# Reshaping a minibinder's interface with a Marivirga DUF6438 protein

The binder covers a mixed surface on its target, a DUF6438 domain-containing protein from Marivirga: a largely hydrophobic pocket, a helix bearing charged side chains, and neighboring loops with exposed acidic groups. All structures and binding changes here are computed predictions, unconfirmed by measurement.

Target sequence: MIKNFRLLLIILLLVSCKQQQRLSANASEQDNELLFSMSSSSCMGPCPVYEIALYADSTLVFKGEENTKLQGLNQKKLSAGEFDAFMGLIKMVKWNELNPRYVSDMSDLPSQEYYYNFEGNNIAVYKYGLEPKSLAELNRAILPFVYHDIFGMQKE

Starting 86-residue minibinder: REEELRRLMREFLREFERVFFRLHGREGEREIRELRRLFREQEDPYLYEYDFYEVYRRFRNYGRELLDVRRYYYRRYLSLLYRYYF

Computed backbone of the complex, before any changes:
């Protein structure tokens, strides 16, 4: 047991690095409050499957799973200006006026989940096939900001 | 790419209106005119997702065939939109 201690430590460090890349936004090692997240599910087609999360320490995470050029767990510590811009975008939504669910009886579509946690508001919204105007405007602003401006992916 | 989204939307509106009037006659003409105005006033084709929501909300009780037309074009719209975002 003891003679394998250094090998065990190396393995633990490797696992910690991969988990930190994957989970630094949720890390028990960083006491970080999640301020906002959004995710999109698979569908019957080439729908992008991804998650976006912003944390109180200004860490922005993009996790690409399917049909995104940016794959895997990616993170960046935002500058103060970038953080303020992101917060400005999500605060344009009147979260407390949204329904918790916007669900159609349609099939074959992706679903989206949003979470907002700021200034005493803890709001979760699920949508599937129905899109309130404020969330469409949020998507229009947030997706290019995160994917192209922050993480540098080129528009096609 | 904006032009491609706009072209798809024009195609959708033509087909949706054609099917609507075939099924219901001219009783919903005002609703169709308001729908056309909604899309015309939407200057950003990346926001047509909301406009598709308005179609569902306004026309969900007019029969399945209209919702099938909406579904077909919405899926095509999402496919293009996702290519442009990602």
């Amino acid at each position: 047991m003891i003679k394998n201690f250094r090998l065990l430590l190396i393995i633990l460090l490797l696992v910690s690095c991969k988990q930190q890349q994957r989970l630094s936004a949720n890390a028990s090692e960083q006491d970080n409050e999640l301020l906002f997240s959004m995710s999109s599910s698979s569908c019957m087609g080439p729908c992008p499957v991804y998650e976006i999360a912003l944390y109180a320490d200004s860490t922005l995470v993009f996790k690409g799973e399917e049909n995104t050029k940016l794959q895997g767990l990616n993170q960046k510590k935002l500058s103060a200006g970038e953080f303020d811009a992101f917060m400005g975008l999500i605060k344009m939504v009147k979260w407390n006026e949204l329904n918790p669910r916007y669900v159609s009886d349609m099939s074959d579509l992706p679903s989206q989940e949003y979470y907002y946690n700021f200034e005493g508001n803890n709001i979760a919204v699920y949508k599937y096939g129905l899109e309130p105007k404020s969330l469409a405007e949020l998507n229009r602003a947030i997706l290019p900001f995160v994917y192209h401006d922050i993480f540098g992916m080129q528009k096609e | 790419r904006e032009e491609e989204l706009r072209r798809l939307m024009r195609e959708f509106l033509r087909e949706f209106e054609r099917v609507f009037f075939r099924l219901h006659g001219r009783e919903g003409e005002r609703e169709i005119r308001e729908l056309r105005r909604l899309f015309r006033e939407q200057e950003d084709p990346y926001l047509y997702e909301y406009d598709f929501y308005e179609v569902y909300r306004r026309f969900r009780n007019y029969g399945r065939e209209l919702l099938d037309v909406r579904r077909y074009y919405y899926r095509r719209y999402l496919s293009l939109l996702y290519r442009y975002y990602f």

Each mutant adds substitutions to the baseline, the best binder so far, and is compared with it.

## The pocket and the central loops

Y82H+F86V alters the binder's tail. Tyr82 rests on target Cys47, Pro48 and Pro110, while Phe86 fills the pocket formed by target Pro48, Tyr50, Phe62, Thr68, Leu143 and Tyr147. Carrying this pair, the design is predicted to be a far weaker binder than the baseline. No reliable pose emerges. Valine probably underfills the pocket, though either substitution could contribute.

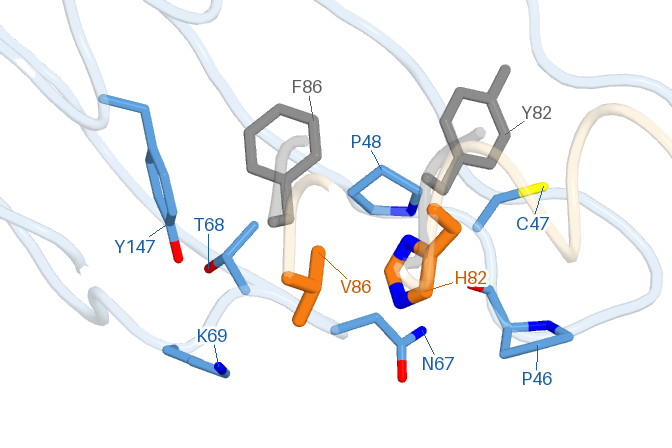
F86V+Y82H overlaid on the baseline pose near target Pro48 and Tyr147, with old side chains gray, new ones orange and target residues blue. Here and below, any dashes link polar atoms that lie close in one sampled model; a bond that most other predictions lack is treated as absent in the text.

R1S+G28L+Y53K changes two residues with little or no target contact, plus Tyr53 in binder helix 3, which lies against target Leu130, Glu131 and Pro132. The binder forms a stronger predicted interaction, and this mutant becomes the baseline. Lys53 makes a salt bridge with target Glu131, plausibly outweighing repulsion from target Lys127, although its effect is not isolated.

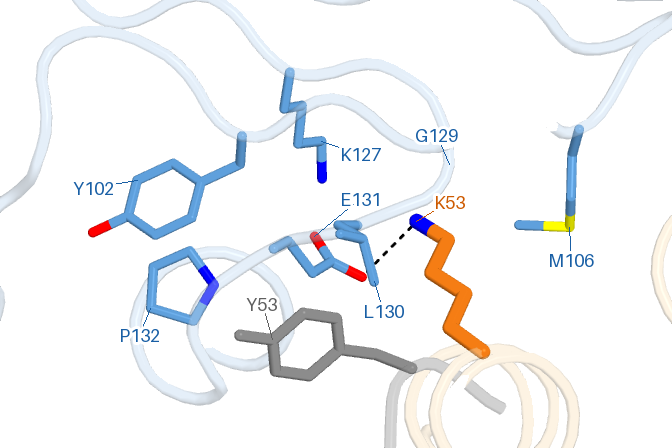
Y53K beside target Lys127, Leu130 and Glu131.

In L47M+Y50R+R70E+R71K, the first two binder residues, in helix 3, cover the target between Glu131 and Arg140. In helix 4, Arg70 grazes target Met106 and Arg71 pairs with target Asp108. The prediction classifies this mutant as strongly affinity-reducing. Its placement is uncertain, but putting a charge into a packed patch may be costly.

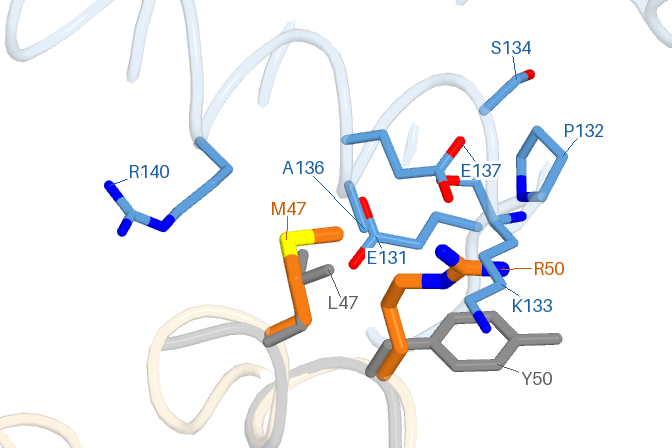
Y50R+L47M overlaid on the baseline pose near target Lys133, Ala136 and Arg140.

R60F+Y82L replaces a binder loop arginine paired with target Asp105 and the tyrosine lying on target Cys47 and Pro48. Carrying both, the design is expected to bind far more weakly than the baseline. Without a dependable pose, loss of the charge pair and altered packing at the pocket's rim both remain possible causes.

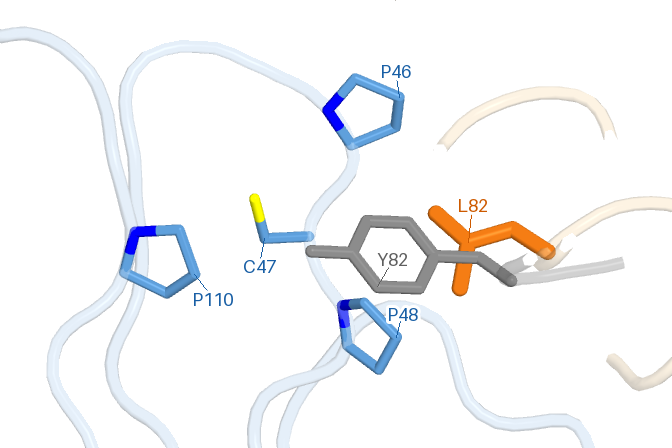
Y82L overlaid on the baseline pose near target Cys47 and Pro48.

## The acidic loops and the target helix

K53R+Y56I+R75H changes polar links from binder helices 3 and 4: Lys53 to target Glu131, Tyr56 to target Asp105, and Arg75 to target Asp108. The modelled interaction is far weaker than the baseline's. New contacts cannot be assigned, but isoleucine lacks a hydrogen-bonding side chain and histidine is mostly uncharged, so the acidic loop may lose partners.

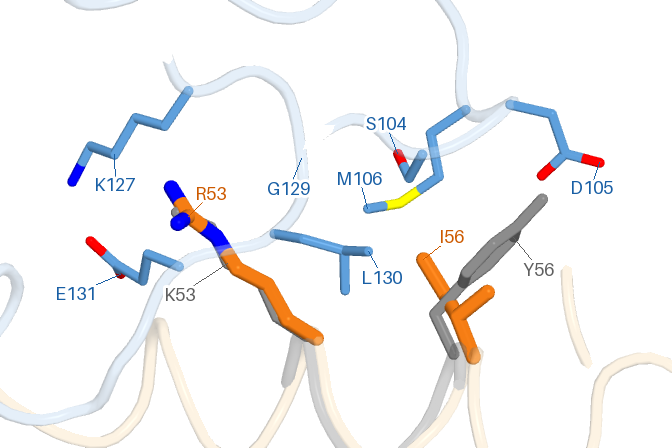
K53R+Y56I overlaid on the baseline pose near target Asp105, Met106 and Glu131.

R75K+R83Y exchanges binder helix 4 arginines that form salt bridges with target Asp108 and Glu156, respectively. Its predicted classification is strongly affinity-reducing, with no trustworthy pose. Lysine preserves charge, so either arginine's reach and forked tip matter at position 75, or the change at 83 is costly, or both.

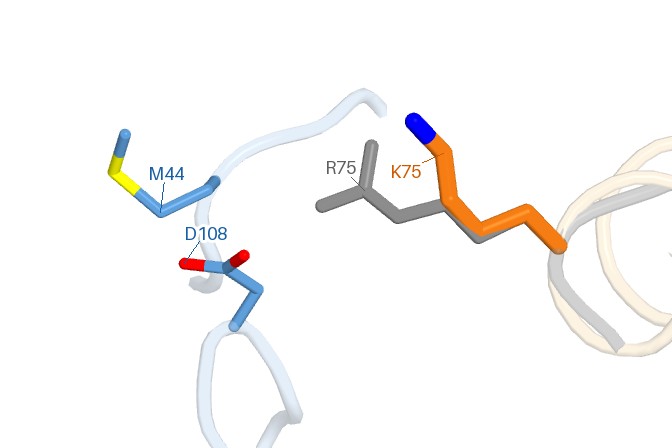
R75K overlaid on the baseline pose near target Met44 and Asp108.

R40E+Y46F involves binder Arg40, in helix 2 without a lasting target contact, and Tyr46, in helix 3 against target Arg140. Carrying these substitutions, the design is predicted to be a stronger binder and becomes the baseline. Phe46 keeps the same packing and Glu40 finds no partner, so the contacts do not explain the gain.

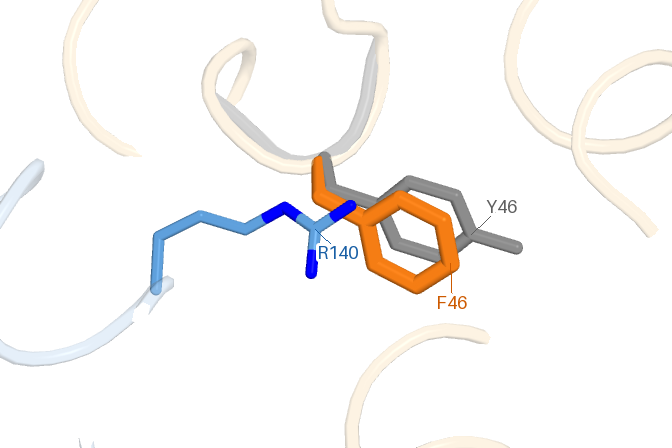
Y46F beside target Arg140.

R57E+R60K changes binder Arg57, which brushes target Leu130 from helix 3, and Arg60, which has no persistent partner in this baseline. The binder forms a stronger computed interaction, and both substitutions are kept. Glu57 hydrogen-bonds to target Ser104 and lies against Leu130, while Lys60 pairs with target Asp105. These links may offset having Glu57 near that same aspartate.

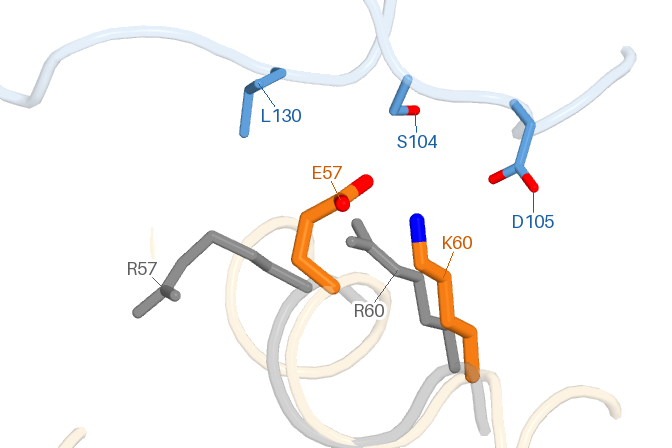
R57E+R60K beside target Ser104, Asp105 and Leu130.

L35V+D51Y alters residues in binder helices 2 and 3, neither in regular contact with the target. This mutant is classed as affinity-enhancing by the prediction and becomes the baseline. Tyr51 hydrogen-bonds to target Lys133, a plausible source of the gain, although Val35 could help indirectly from outside the interface.

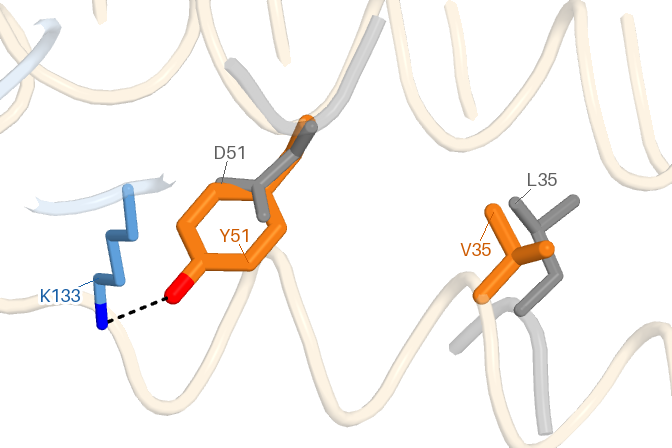
D51Y+L35V shown with target Lys133.

Q42L+Y51I replaces binder loop residue Gln42, which skims target Lys133, and the tyrosine bonded to that lysine. Carrying the pair, the design is expected to be a weaker binder than the baseline. Leu42 remains marginal and Ile51 loses contact, suggesting that this lysine is better served by a polar partner.

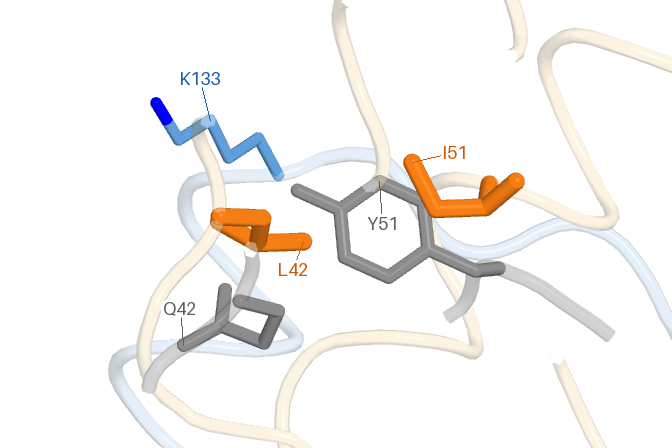
Q42L+Y51I shown with target Lys133.

## The pocket, its rim and the Met106 loop

Y56M+F86K changes binder Tyr56, which touches target Asp105 and Met106, and the pocket-filling Phe86. The binder's predicted interaction is far weaker than the baseline's, and no convincing pose is found. A charged lysine probably suits the hydrophobic pocket poorly, and methionine cannot replace tyrosine's hydroxyl.

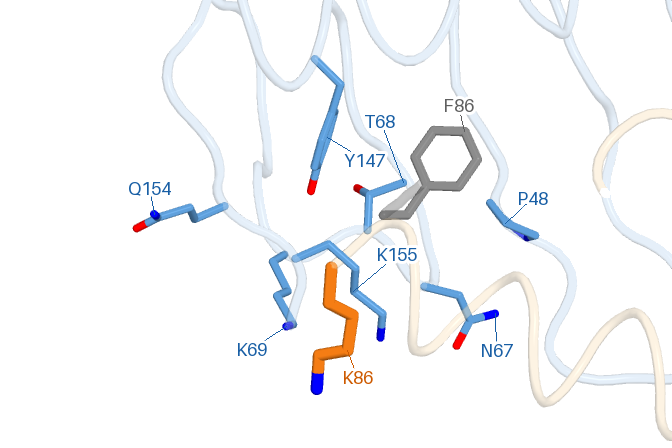
F86K overlaid on the baseline pose near target Pro48, Thr68 and Tyr147.

Y51I+Y82R+Y84F replaces three binder tyrosines: Tyr51 at target Lys133, Tyr82 at target Cys47 and Pro48, and Tyr84 at target His148 and Lys155. The computed classification is strongly affinity-reducing. Ile51 loses its hydrogen bond, Arg82 trades target Cys47 for Pro46, and Phe84 leaves target Lys155. Binder Phe86 also loses a backbone bond to target Lys69, hinting at a less well seated tail.

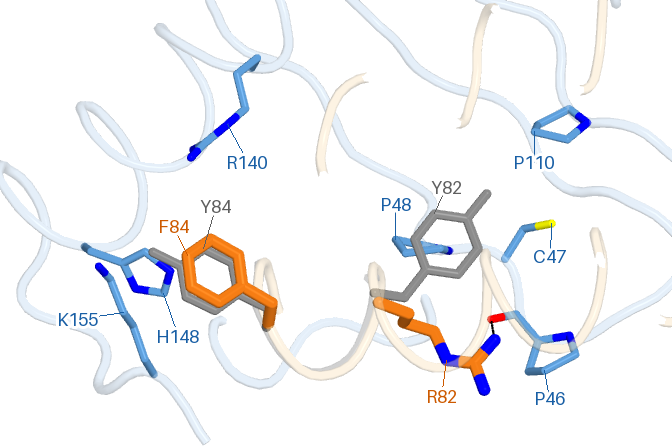
Y82R+Y84F near target Pro46, Pro48, His148 and Lys155.

L38A+Q42E+R70I+Y74L changes loosely engaged binder residues. Leu38 in helix 2 has no stable target contact, while Gln42, Arg70 and Tyr74 only graze target Lys133, Met106 and Leu109, respectively. Carrying all four, the design is predicted to bind more strongly and becomes the baseline. Glu42 forms a salt bridge with target Lys133, and Leu74 settles against target Met106, while Ala38 and Ile70 stay clear. Charge pairing and hydrophobic packing may both contribute.

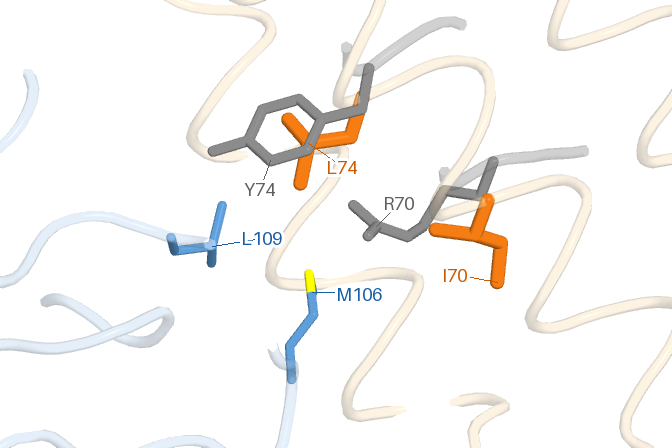
Y74L+R70I near target Met106 and Leu109.

Y56W+R71N+R83H+Y85D spans the interface. Binder Tyr56 and Arg71 hold the target loop from Asp105 to Asp108, Arg83 brushes target Glu156, and Tyr85 covers target Leu143 and Pro144. The modelled interaction is weaker than the baseline's. Trp56 preserves the tyrosine's contacts, but the other three residues disengage, so the loss probably arises in binder helix 4.

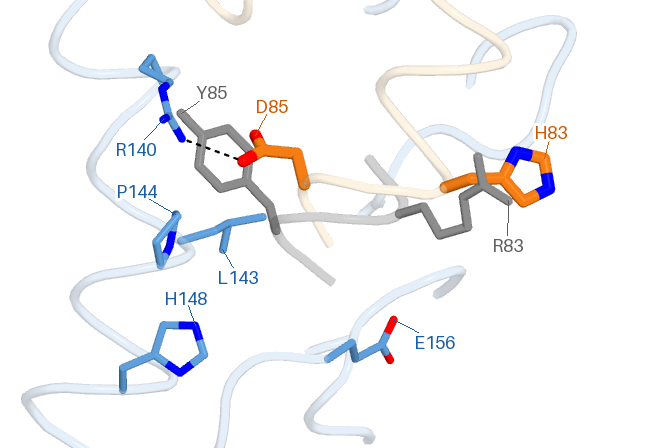
Y85D+R83H near target Leu143, Pro144, His148 and Glu156.

K53T+Y56F+E57H+F86E changes the binder's partners for target Glu131, Asp105 and Ser104, along with its pocket residue. The prediction rates this mutant strongly affinity-reducing. Those polar links disappear, though Thr53 bonds to the backbone of target Gly129. Glu86 only skirts the pocket, probably because burying a carboxylate is costly.

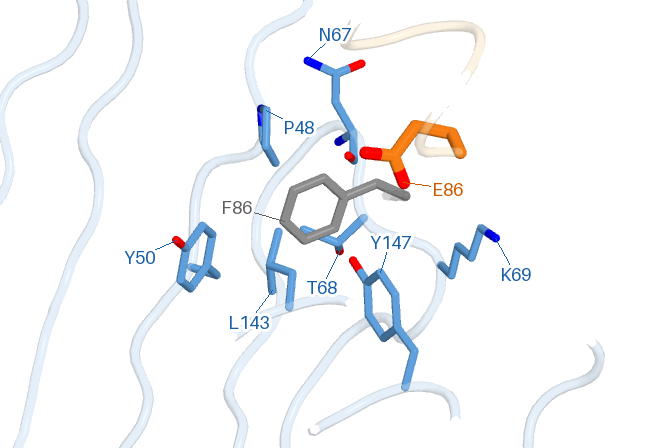
F86E near target Pro48, Asn67, Lys69 and Tyr147.

D44G+F86I replaces binder loop residue Asp44, salt-bridged to target Arg140, and the ring in the pocket. Carrying both, the design is expected to be a weaker binder than the baseline. Gly44 loses contact, although binder Glu49 takes over the salt bridge. Ile86 reaches only target Pro48 and Asn67, suggesting that the pocket needs size and shape as well as hydrophobicity.

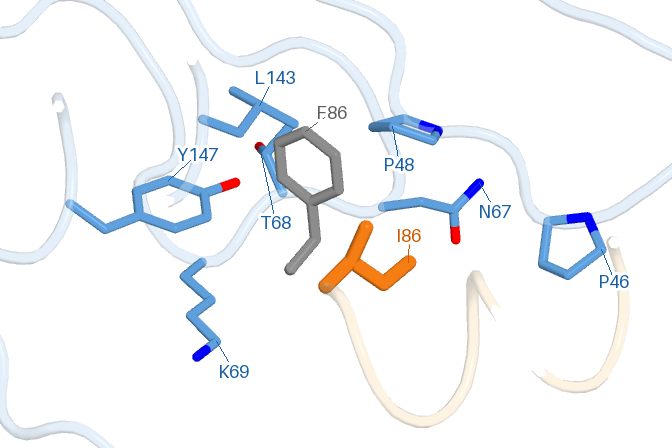
F86I near target Pro48, Asn67, Leu143 and Tyr147.

Y56R+Y82D exchanges the binder tyrosine at target Asp105 and Met106 and the one at target Cys47 and Pro48. The binder forms a predicted interaction that roughly matches the baseline's, and the baseline stays. Arg56 gains a salt bridge with target Asp105, Asp82 still touches target Pro48, and binder Glu57 loses its bond to target Ser104. Gains and losses may cancel, but in this combination position 82 does not appear to need a ring.

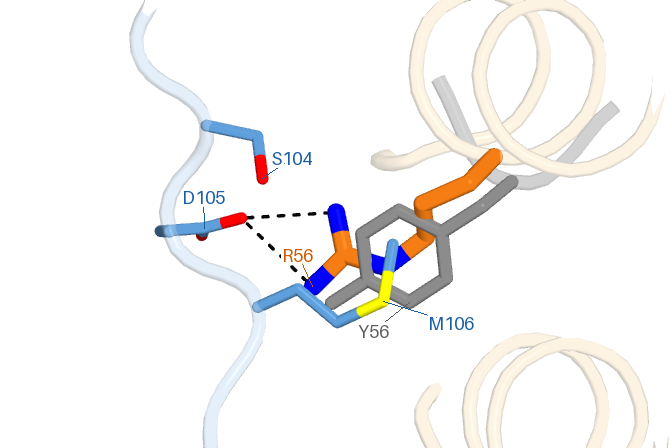
Y56R beside target Ser104, Asp105 and Met106.

## The whole interface

The best design is the baseline established by L38A+Q42E+R70I+Y74L, which also carries R1S+G28L+Y53K, R40E+Y46F, R57E+R60K and L35V+D51Y. It is predicted to bind far more strongly than the starting design.

Final sequence: SEEELRRLMREFLREFERVFFRLHGRELEREIREVRRAFEEEEDPFLYEYYFKEVYERFKNYGRELLDVIRYYLRRYLSLLYRYYF

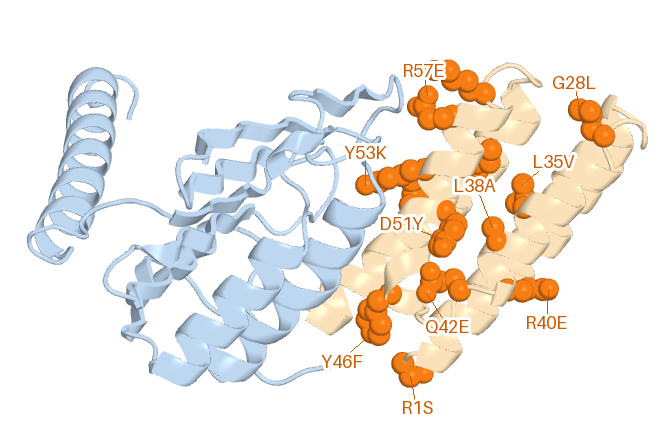
The final complex, with the target pale blue, the binder pale orange and side chains that differ from the start as orange spheres.

Because every mutant combines substitutions, preferences at single positions are inferences. The predictions favor a hydrophobic anchor at the binder's tail, with Phe86 in the pocket and Tyr85 over target Leu143 and Pro144. Binder Phe46, Leu47 and Tyr50 supply further packing along the target helix, and Leu74 meets target Met106.

Around these patches, the predictions favor complementary polar groups. Binder Glu42 and Tyr51 face target Lys133, Asp44 faces target Arg140, and Lys53 faces target Glu131. Along the acidic loop, binder position 56 offers a hydrogen-bond donor to target Asp105, Glu57 bonds to target Ser104, and Arg71 and Arg75 pair with target Asp108.

The predictions argue against smaller or charged residues at binder position 86, and against stripping partners from target Lys133 or the acidic loop. Replacing binder Tyr82 calls for caution, as do arginine-to-lysine swaps facing target Asp108, which appear only in mutants predicted to bind far more weakly.